# Fitting a nanobody to a loop and helix on a thioredoxin-like protein

This site posed a problem of mixed chemistry: a binder had to cover exposed aromatic and aliphatic side chains while accommodating the hydroxyls, backbone groups and charges between them. The target was a thioredoxin-like fold domain-containing protein from the DPANN group.

Target sequence: MIKSYKIITTQFCHKCPAMKEFMSSQKKLPGEVVNASTPEGLEVAKKFQVVAVPTVVFLDDNGKMVKKVQEKGEVEEVLKSL

Starting nanobody: QVQLVESGGGLVQPGGSLRLSCAASRSVSSFAFVGWYRQAPGKERESVASHLLGKPPEYADSVKGRFTISRDNAKNTVYLQMNSLKPEDTAVYYCTTIDKRTQRISWGQGTQVTVSS

Computed backbone of the complex, before any changes:
Amino acid sequence: MIKSYKIITTQFCHKCPAMKEFMSSQKKLPGEVVNASTPEGLEVAKKFQVVAVPTVVFLDDNGKMVKKVQEKGEVEEVLKSL
Amino acid sequence: QVQLVESGGGLVQPGGSLRLSCAASRSVSSFAFVGWYRQAPGKERESVASHLLGKPPEYADSVKGRFTISRDNAKNTVYLQMNSLKPEDTAVYYCTTIDKRTQRISWGQGTQVTVSS
């Protein structure tokens, strides 16, 4: 069961601001922003096999990945299913 | 998709030097981010050096003053110059990039560095 999210971003990513704003405005899931241009954030991206930004990773209550998506419409579908 | 190939590793005595190369399938000037990471046996991967375009390079405290990251646009290659090597520098070294235009993240296959007498 999805309990949280991480959004993988960089500061050079033109699509990332809109996705970050969308995720911060929704109230269904808590989450955090991860900057893949930092050493710590790149390790998170590697852990979840993220190869492009933005990517939203949905997690269970053990921190395991349930799903990852790159498009707003896919995010909206996941949120509707909650 | 960017292909990355590391080379220049090997066996070296403590106090020695090596220069690692990371050859890219496209111009290294197109990378918003270039990083060097290492992983010793049984340990987690750690950042060694990174270069965010438009900012000064950053280094792990354990390698500051000894390691230098650089780019060579003519050869489409990123370098890690490693001086004053210590046994604790023994690891597989990986380069990684984030493409400025596509925002894709790429990892190389790694090159072994062994520092031993």
């Amino acid at each position: 069961m999805i309990k949280s999210y991480k959004i993988i971003t960089t500061q050079f990513c033109h699509k990332c601001p809109a996705m970050k704003e969308f995720m911060s405005s929704q109230k269904k899931l808590p989450g955090e922003v991860v900057n893949a241009s930092t050493p710590e954030g790149l390790e998170v991206a590697k852990k979840f096999q993220v190869v492009a930004v933005p990517t939203v990773v949905f997690l269970d209550d053990n921190g395991k990945m349930v799903k990852k998506v790159q498009e707003k419409g896919e995010v909206e579908e996941v949120l509707k299913s909650l | 998709q960017v292909q990355l190939v590391e080379s220049g590793g090997g066996l070296v005595q403590p106090g020695g030097s090596l220069r690692l190369s990371c050859a890219a399938s496209r111009s290294v000037s197109s990378f918003a981010f270039v990083g060097w990471y290492r992983q010793a046996p049984g340990k987690e991967r750690e950042s060694v050096a990174s270069h965010l375009l438009g900012k000064p390079p950053e280094y792990a405290d354990s390698v500051k003053g000894r390691f230098t990251i650089s780019r060579d646009n003519a050869k489409n290659t990123v370098y890690l110059q490693m001086n004053s090597l210590k046994p604790e520098d023994t690891a597989v070294y990986y380069c990684t990039t984030i493409d400025k235009r596509t925002q894709r993240i790429s990892w190389g296959q790694g090159t072994q560095v062994t520092v031993s007498s």

The target offered Phe12 and Val51 on loops, and Pro39, Leu42, Glu43 and Lys46 on a helix. Numbering is sequential along each chain, not an antibody scheme. All structures were computed, and each edit's effect was deduced from how a structure predictor scored the interface, not from measurement. Each mutant was made from the best design so far, called the parent sequence.

## L52H

The binder's Leu52, in CDR2, rested against the target's Phe12. Changing it to histidine was predicted to weaken binding greatly, and the parent sequence was kept. The mutant could not be placed reliably on the target, so there were no new contacts to read. A polar imidazole may have suited that greasy spot poorly.

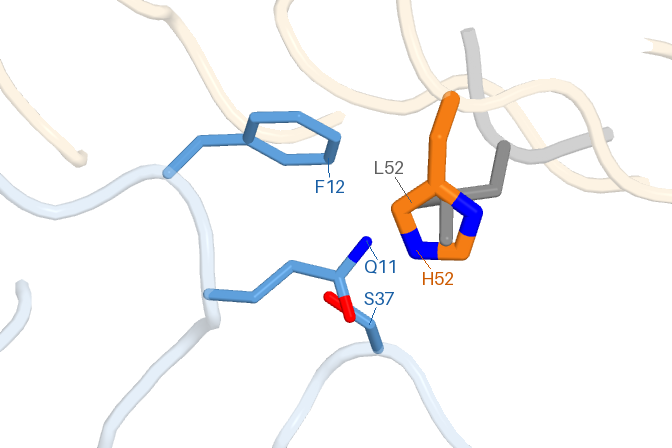
L52H near target Gln11, Phe12 and Ser37, with the old side chain gray, the new one orange and target residues blue. Dashes in these pictures mark polar contacts in a single prediction; the discussion ignores those that don't recur across predictions.

## A32F, D99E and K100Y

In CDR1, Ala32 touched the target's Phe12. In CDR3, Lys100 only grazed that ring, and Asp99 had no stable partner on the target. With all three edited, the modelled interface improved greatly, and this mutant became the parent sequence.

The new Phe32 reached both Phe12 and Ser37 of the target, while Glu99 and Tyr100 made no consistent contact. Elsewhere, binder Phe33 gained target Leu42, and binder Tyr37 hydrogen-bonded to the backbone of target Pro39. Binder Arg45 no longer sat close to the like charge of target Lys46. In exchange, binder Leu52 left Phe12, and binder Gln103 lost its backbone hydrogen bond with target Val53. Extra burial by the ring at position 32 was a plausible cause of the gain, but no edit was isolated.

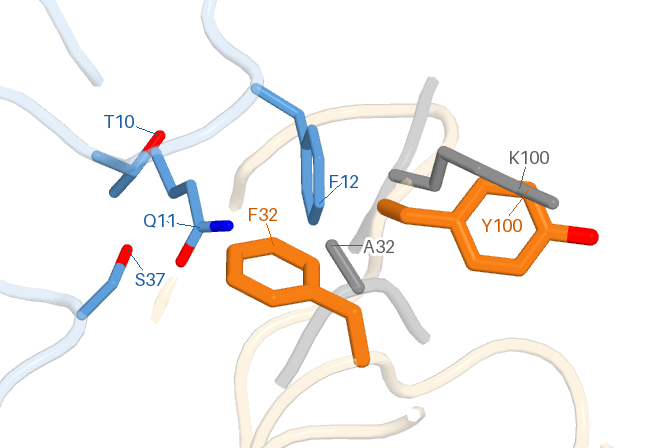
A32F and K100Y beside target Thr10, Gln11, Phe12 and Ser37.

## I105L

Ile105 in CDR3 lay against target Leu42 and Val51 and shared a backbone hydrogen bond with the latter. The leucine mutant was far inferior by the score and gave no trustworthy pose. Since these residues are isomers, shape probably mattered: isoleucine's beta branch favors the extended backbone used in such pairing.

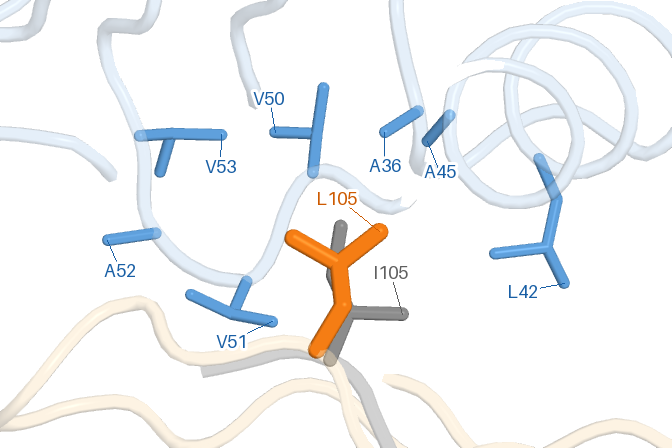
I105L among target Leu42, Ala45, Val51 and their neighbors.

## F32Y, L52T and I105K

Binder Phe32 contacted target Phe12 and Ser37, Leu52 now just brushed target Gln11, and Ile105 covered target Leu42 and Val51. Under these three edits the modelled interface deteriorated sharply, leaving no dependable placement. Each added polarity, and a lysine charge on a hydrophobic patch looked especially costly, although the effects could not be separated.

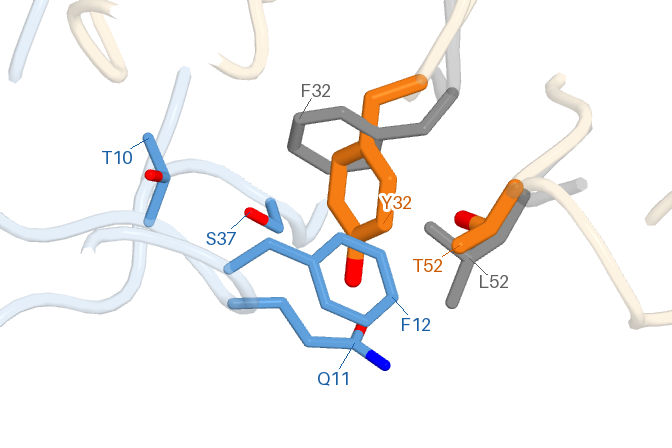
F32Y and L52T laid onto the parent's pose, near target Thr10, Gln11, Phe12 and Ser37.

## F33W, S50N and I105Y

The binder's Phe33 spanned target Ser37, Thr38 and Leu42, its Ser50 skimmed target Pro39, and its Ile105 met target Leu42 and Val51. Enlarging all three was predicted to weaken binding severely. No convincing complex emerged, perhaps because one or more of the larger side chains crowded the interface.

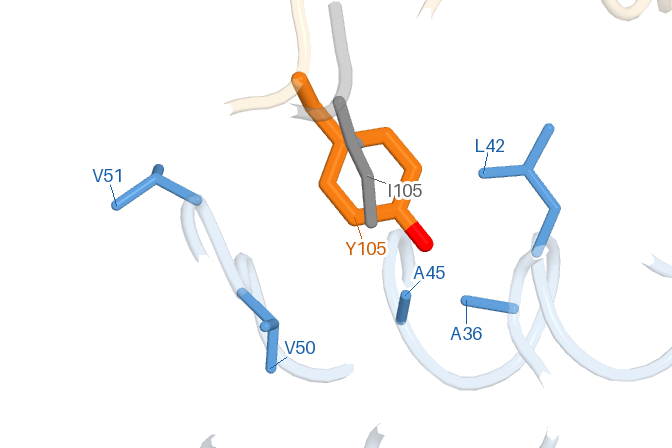
I105Y with target Ala36, Leu42, Ala45, Val50 and Val51.

## F33Y

This edit added a hydroxyl to binder Phe33, the ring lying across target Ser37, Thr38 and Leu42. The mutant was superior by the score and became the parent sequence. Tyr33 touched the same residues, so the contacts did not explain the gain. The hydroxyl may have suited a partly polar edge while the ring preserved the packing, but no new hydrogen bond to the target appeared.

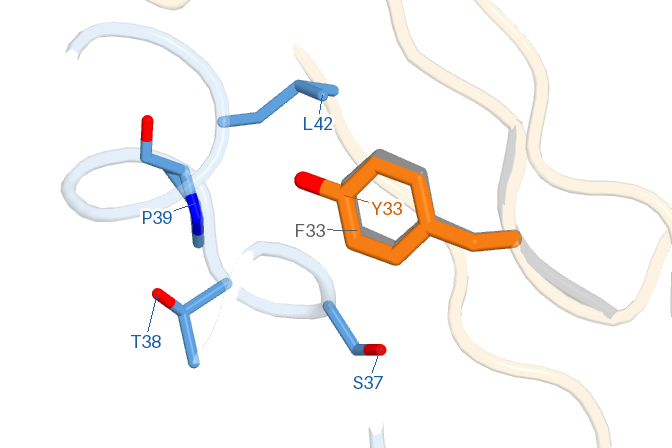
F33Y against target Ser37, Thr38, Pro39 and Leu42.

## F32I

Binder Phe32, which bridged target Phe12 and Ser37, was changed to isoleucine. The modelled interface deteriorated greatly, and the pose became uncertain. Hydrophobicity alone seemed insufficient here, as a shorter, branched side chain lacks the reach and flat face of a ring.

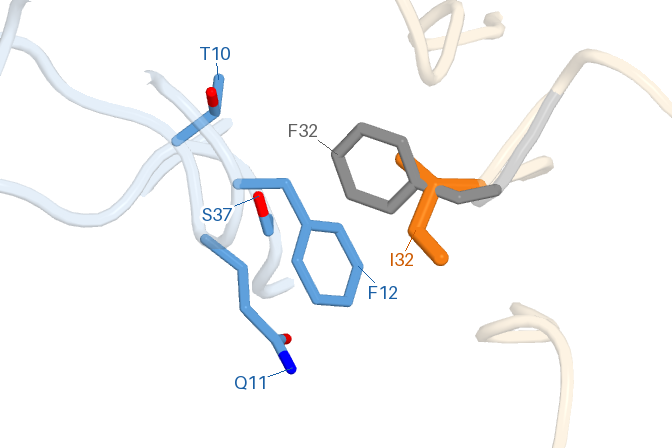
F32I superimposed on the parent's pose, with target Thr10, Gln11, Phe12 and Ser37.

## Y100P

In the current parent sequence, binder Tyr100 had settled against target Phe12. Proline in its place was predicted to weaken binding substantially, with no reliable pose. It removed an aromatic contact and constrained the CDR3 backbone, and either could have been responsible.

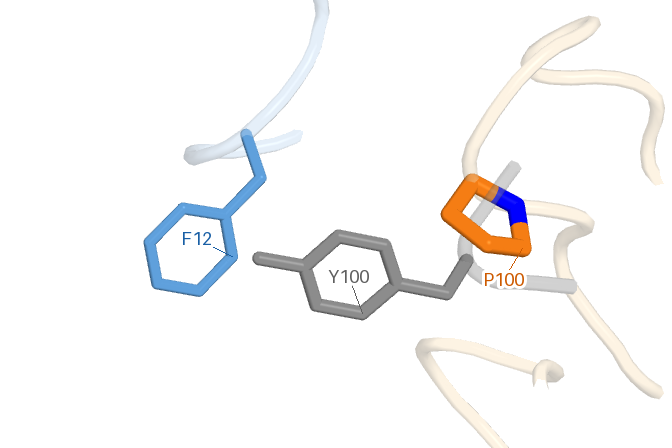
Y100P beside target Phe12.

## F32Y, L52Y and Q103V

Binder Gln103 hydrogen-bonded to target Thr10 and leaned on Phe12 and Cys13. The binder's Phe32 met target Phe12 and Ser37, while its Leu52 lightly touched Gln11 and Ser37. The triple mutant was far inferior by the score, and its contacts were unresolved. Valine could not supply glutamine's side-chain hydrogen bond, though either new tyrosine might also have hurt.

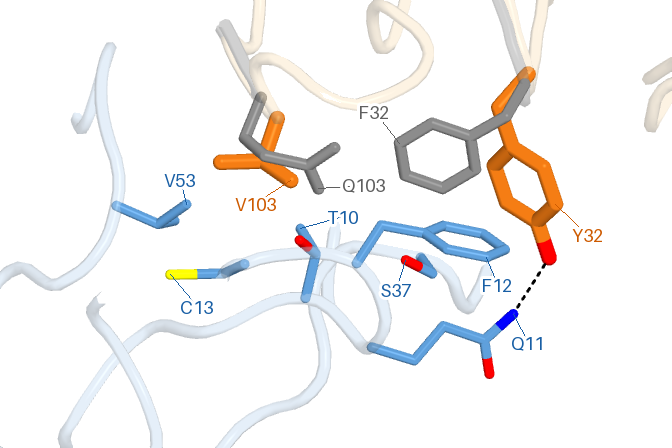
Q103V and F32Y around target Thr10, Phe12, Cys13, Ser37 and Val53.

## Y100R

Binder Tyr100, the CDR3 ring next to target Phe12, became arginine. A large deterioration of the modelled interface followed, without a credible pose. Arginine lacks proline's backbone restriction, so the two single edits together suggested that the tyrosine side chain itself was useful in this parent.

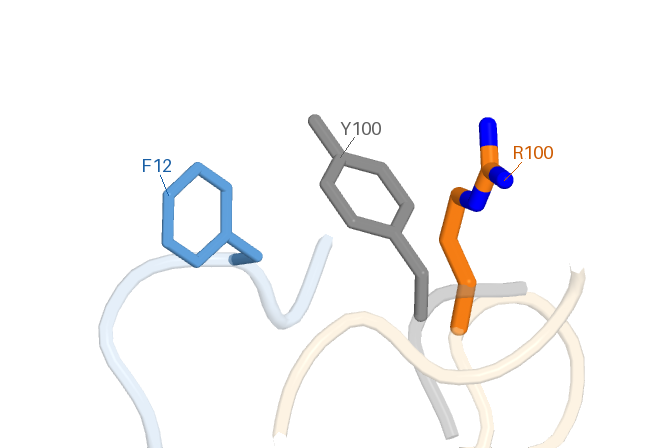
Y100R next to target Phe12.

## F32Q, S50N and I105L

These edits replaced binder Phe32 on target Phe12 and Ser37, binder Ser50 at the edge of target Pro39, and binder Ile105 on target Leu42 and Val51. They were predicted to weaken binding greatly and yielded no clear arrangement. I105L had already been damaging alone in the previous parent, so little could be learned about the other two.

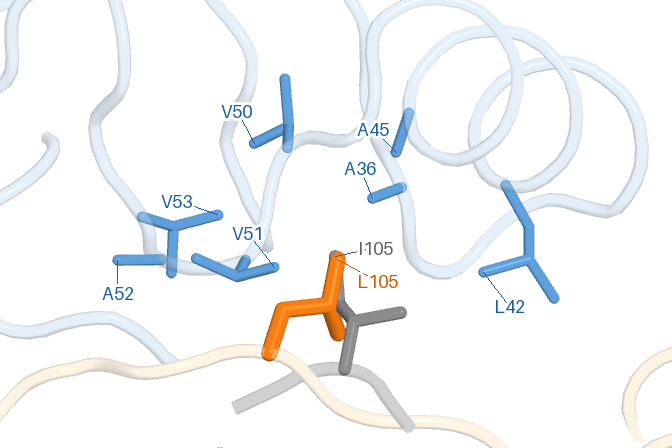
I105L facing target Leu42, Val50, Val51 and nearby residues.

## F32V

Valine replaced the binder's Phe32 at its contact with target Phe12 and Ser37. By the score this mutant was much inferior, and it could not be positioned with confidence. As with isoleucine, a compact branched group probably could not stand in for the ring.

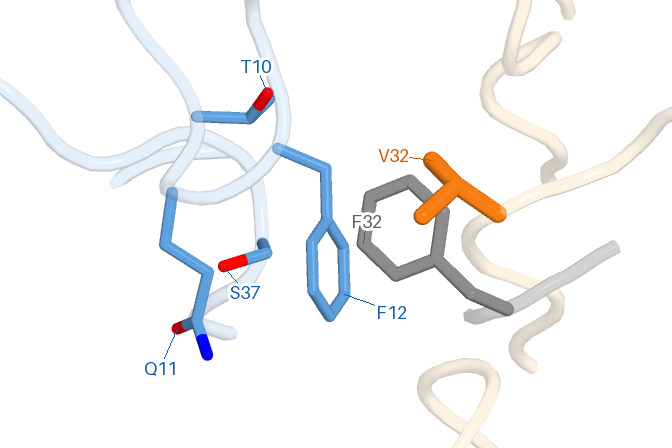
F32V near target Thr10, Gln11, Phe12 and Ser37.

## F32L, S50A and Y100R

Binder Phe32 and Tyr100 both contacted target Phe12, and binder Ser50 only just reached target Pro39. Editing them together made the modelled interface deteriorate severely, with no settled pose. Losing both rings around Phe12 was a reasonable explanation, but Y100R alone had sufficed for a large loss.

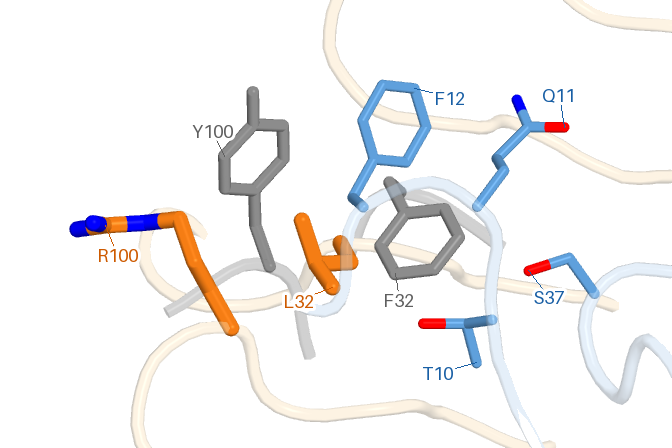
F32L and Y100R with target Thr10, Gln11, Phe12 and Ser37.

## S50A

Here binder Ser50, in marginal contact with target Pro39, simply lost its hydroxyl. The edit was predicted to weaken binding greatly, and no dependable complex resulted. So faint a contact did not explain this. The hydroxyl may have helped organize the nanobody's own binding face.

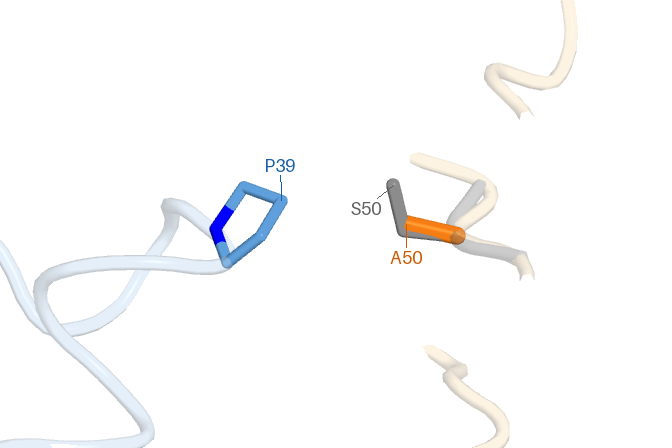
S50A laid onto the parent's pose beside target Pro39.

## L52N, I98Q and Q103W

Binder Leu52 skirted target Gln11 and Ser37, and binder Ile98 sat against Thr10 and Ser37. Binder Gln103 hydrogen-bonded to target Thr10 while touching Phe12 and Cys13. This combination proved far inferior by the score and left the placement unclear. Lost nonpolar packing or a bulky indole replacing the hydrogen-bonding amide could have contributed, but neither was tested alone.

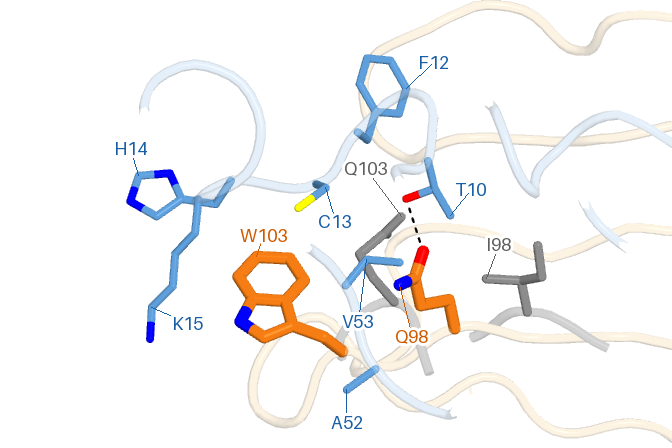
Q103W and I98Q near target Thr10, Phe12, Cys13, Val53 and their neighbors.

## F32I, V34M and Y100L

The binder's Phe32 touched target Phe12 and Ser37, its Tyr100 touched Phe12, and its Val34 had no regular target contact. The three edits were predicted to weaken binding by a wide margin.

This time a pose survived. Ile32 kept Phe12 but lost Ser37, and neither Met34 nor Leu100 engaged the target consistently. New contacts from binder Tyr37 to target Glu43 and from binder Ile98 to target Ala36 did not compensate. The pattern fitted the idea that aliphatic groups covered this region less well than rings.

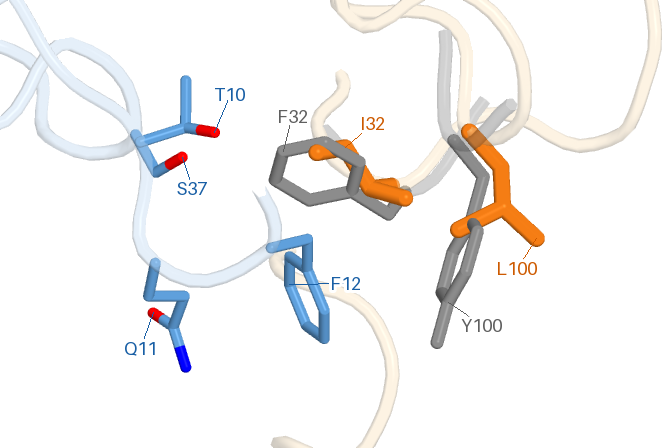
F32I and Y100L around target Thr10, Gln11, Phe12 and Ser37.

## Y33V

Binder Tyr33, stretched over target Ser37, Thr38 and Leu42, was shortened to valine. The modelled interface deteriorated greatly, and no reliable pose remained. Valine was probably too small to span the loop and helix as phenylalanine and tyrosine had.

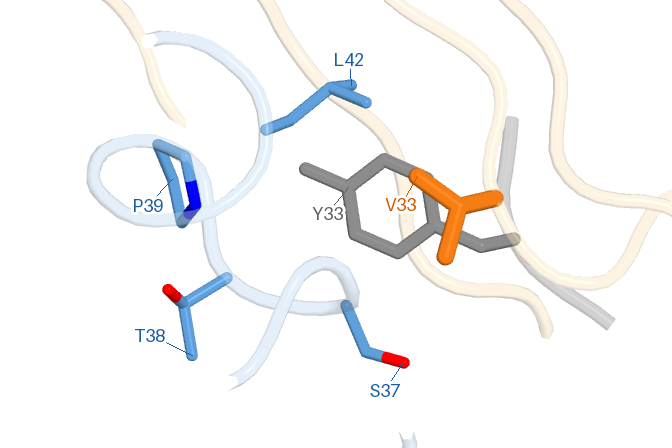
Y33V opposite target Ser37, Thr38, Pro39 and Leu42.

## A32F, F33Y, D99E and K100Y together

The best design carried these four edits. It was far superior to the start by the score, and its interface was predicted with confidence.

Final sequence: QVQLVESGGGLVQPGGSLRLSCAASRSVSSFFYVGWYRQAPGKERESVASHLLGKPPEYADSVKGRFTISRDNAKNTVYLQMNSLKPEDTAVYYCTTIEYRTQRISWGQGTQVTVSS

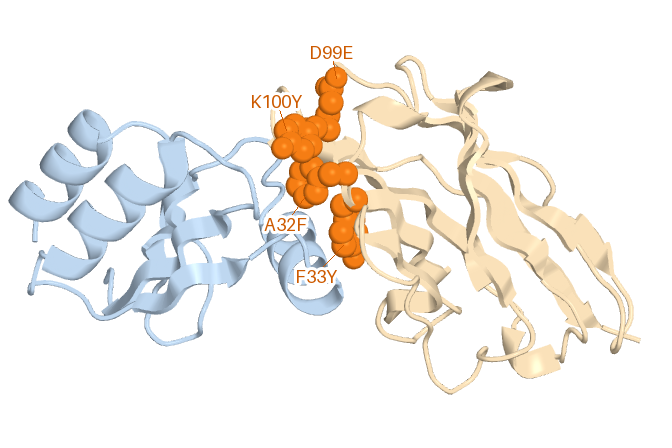
The final complex, with the target pale blue, the binder pale orange and side chains that differ from the start as orange spheres.

## What this target wants from a binder

The predictions favored aromatic cover for target Phe12, supplied by binder Phe32 and Tyr100. They also favored a ring at binder position 33 across target Ser37, Thr38 and Leu42, with tyrosine ahead of phenylalanine. At position 105 they preferred isoleucine, whose backbone paired with target Val51, even over leucine.

The binder's Ile98 and Gln103 provided packing and a hydrogen bond at target Thr10, but were only edited in combinations. Its Tyr37, Thr96 and Trp107 lined the target helix, and its Arg45 formed a salt bridge with target Glu43. Those four were never varied, so their preferences remained untested.

The predictions disfavored branched aliphatic residues in place of the rings at binder positions 32 and 33, proline or arginine at 100 and, in the starting design, histidine at 52. They also favored keeping binder Ser50, which showed that a residue with little target contact was not necessarily free to change.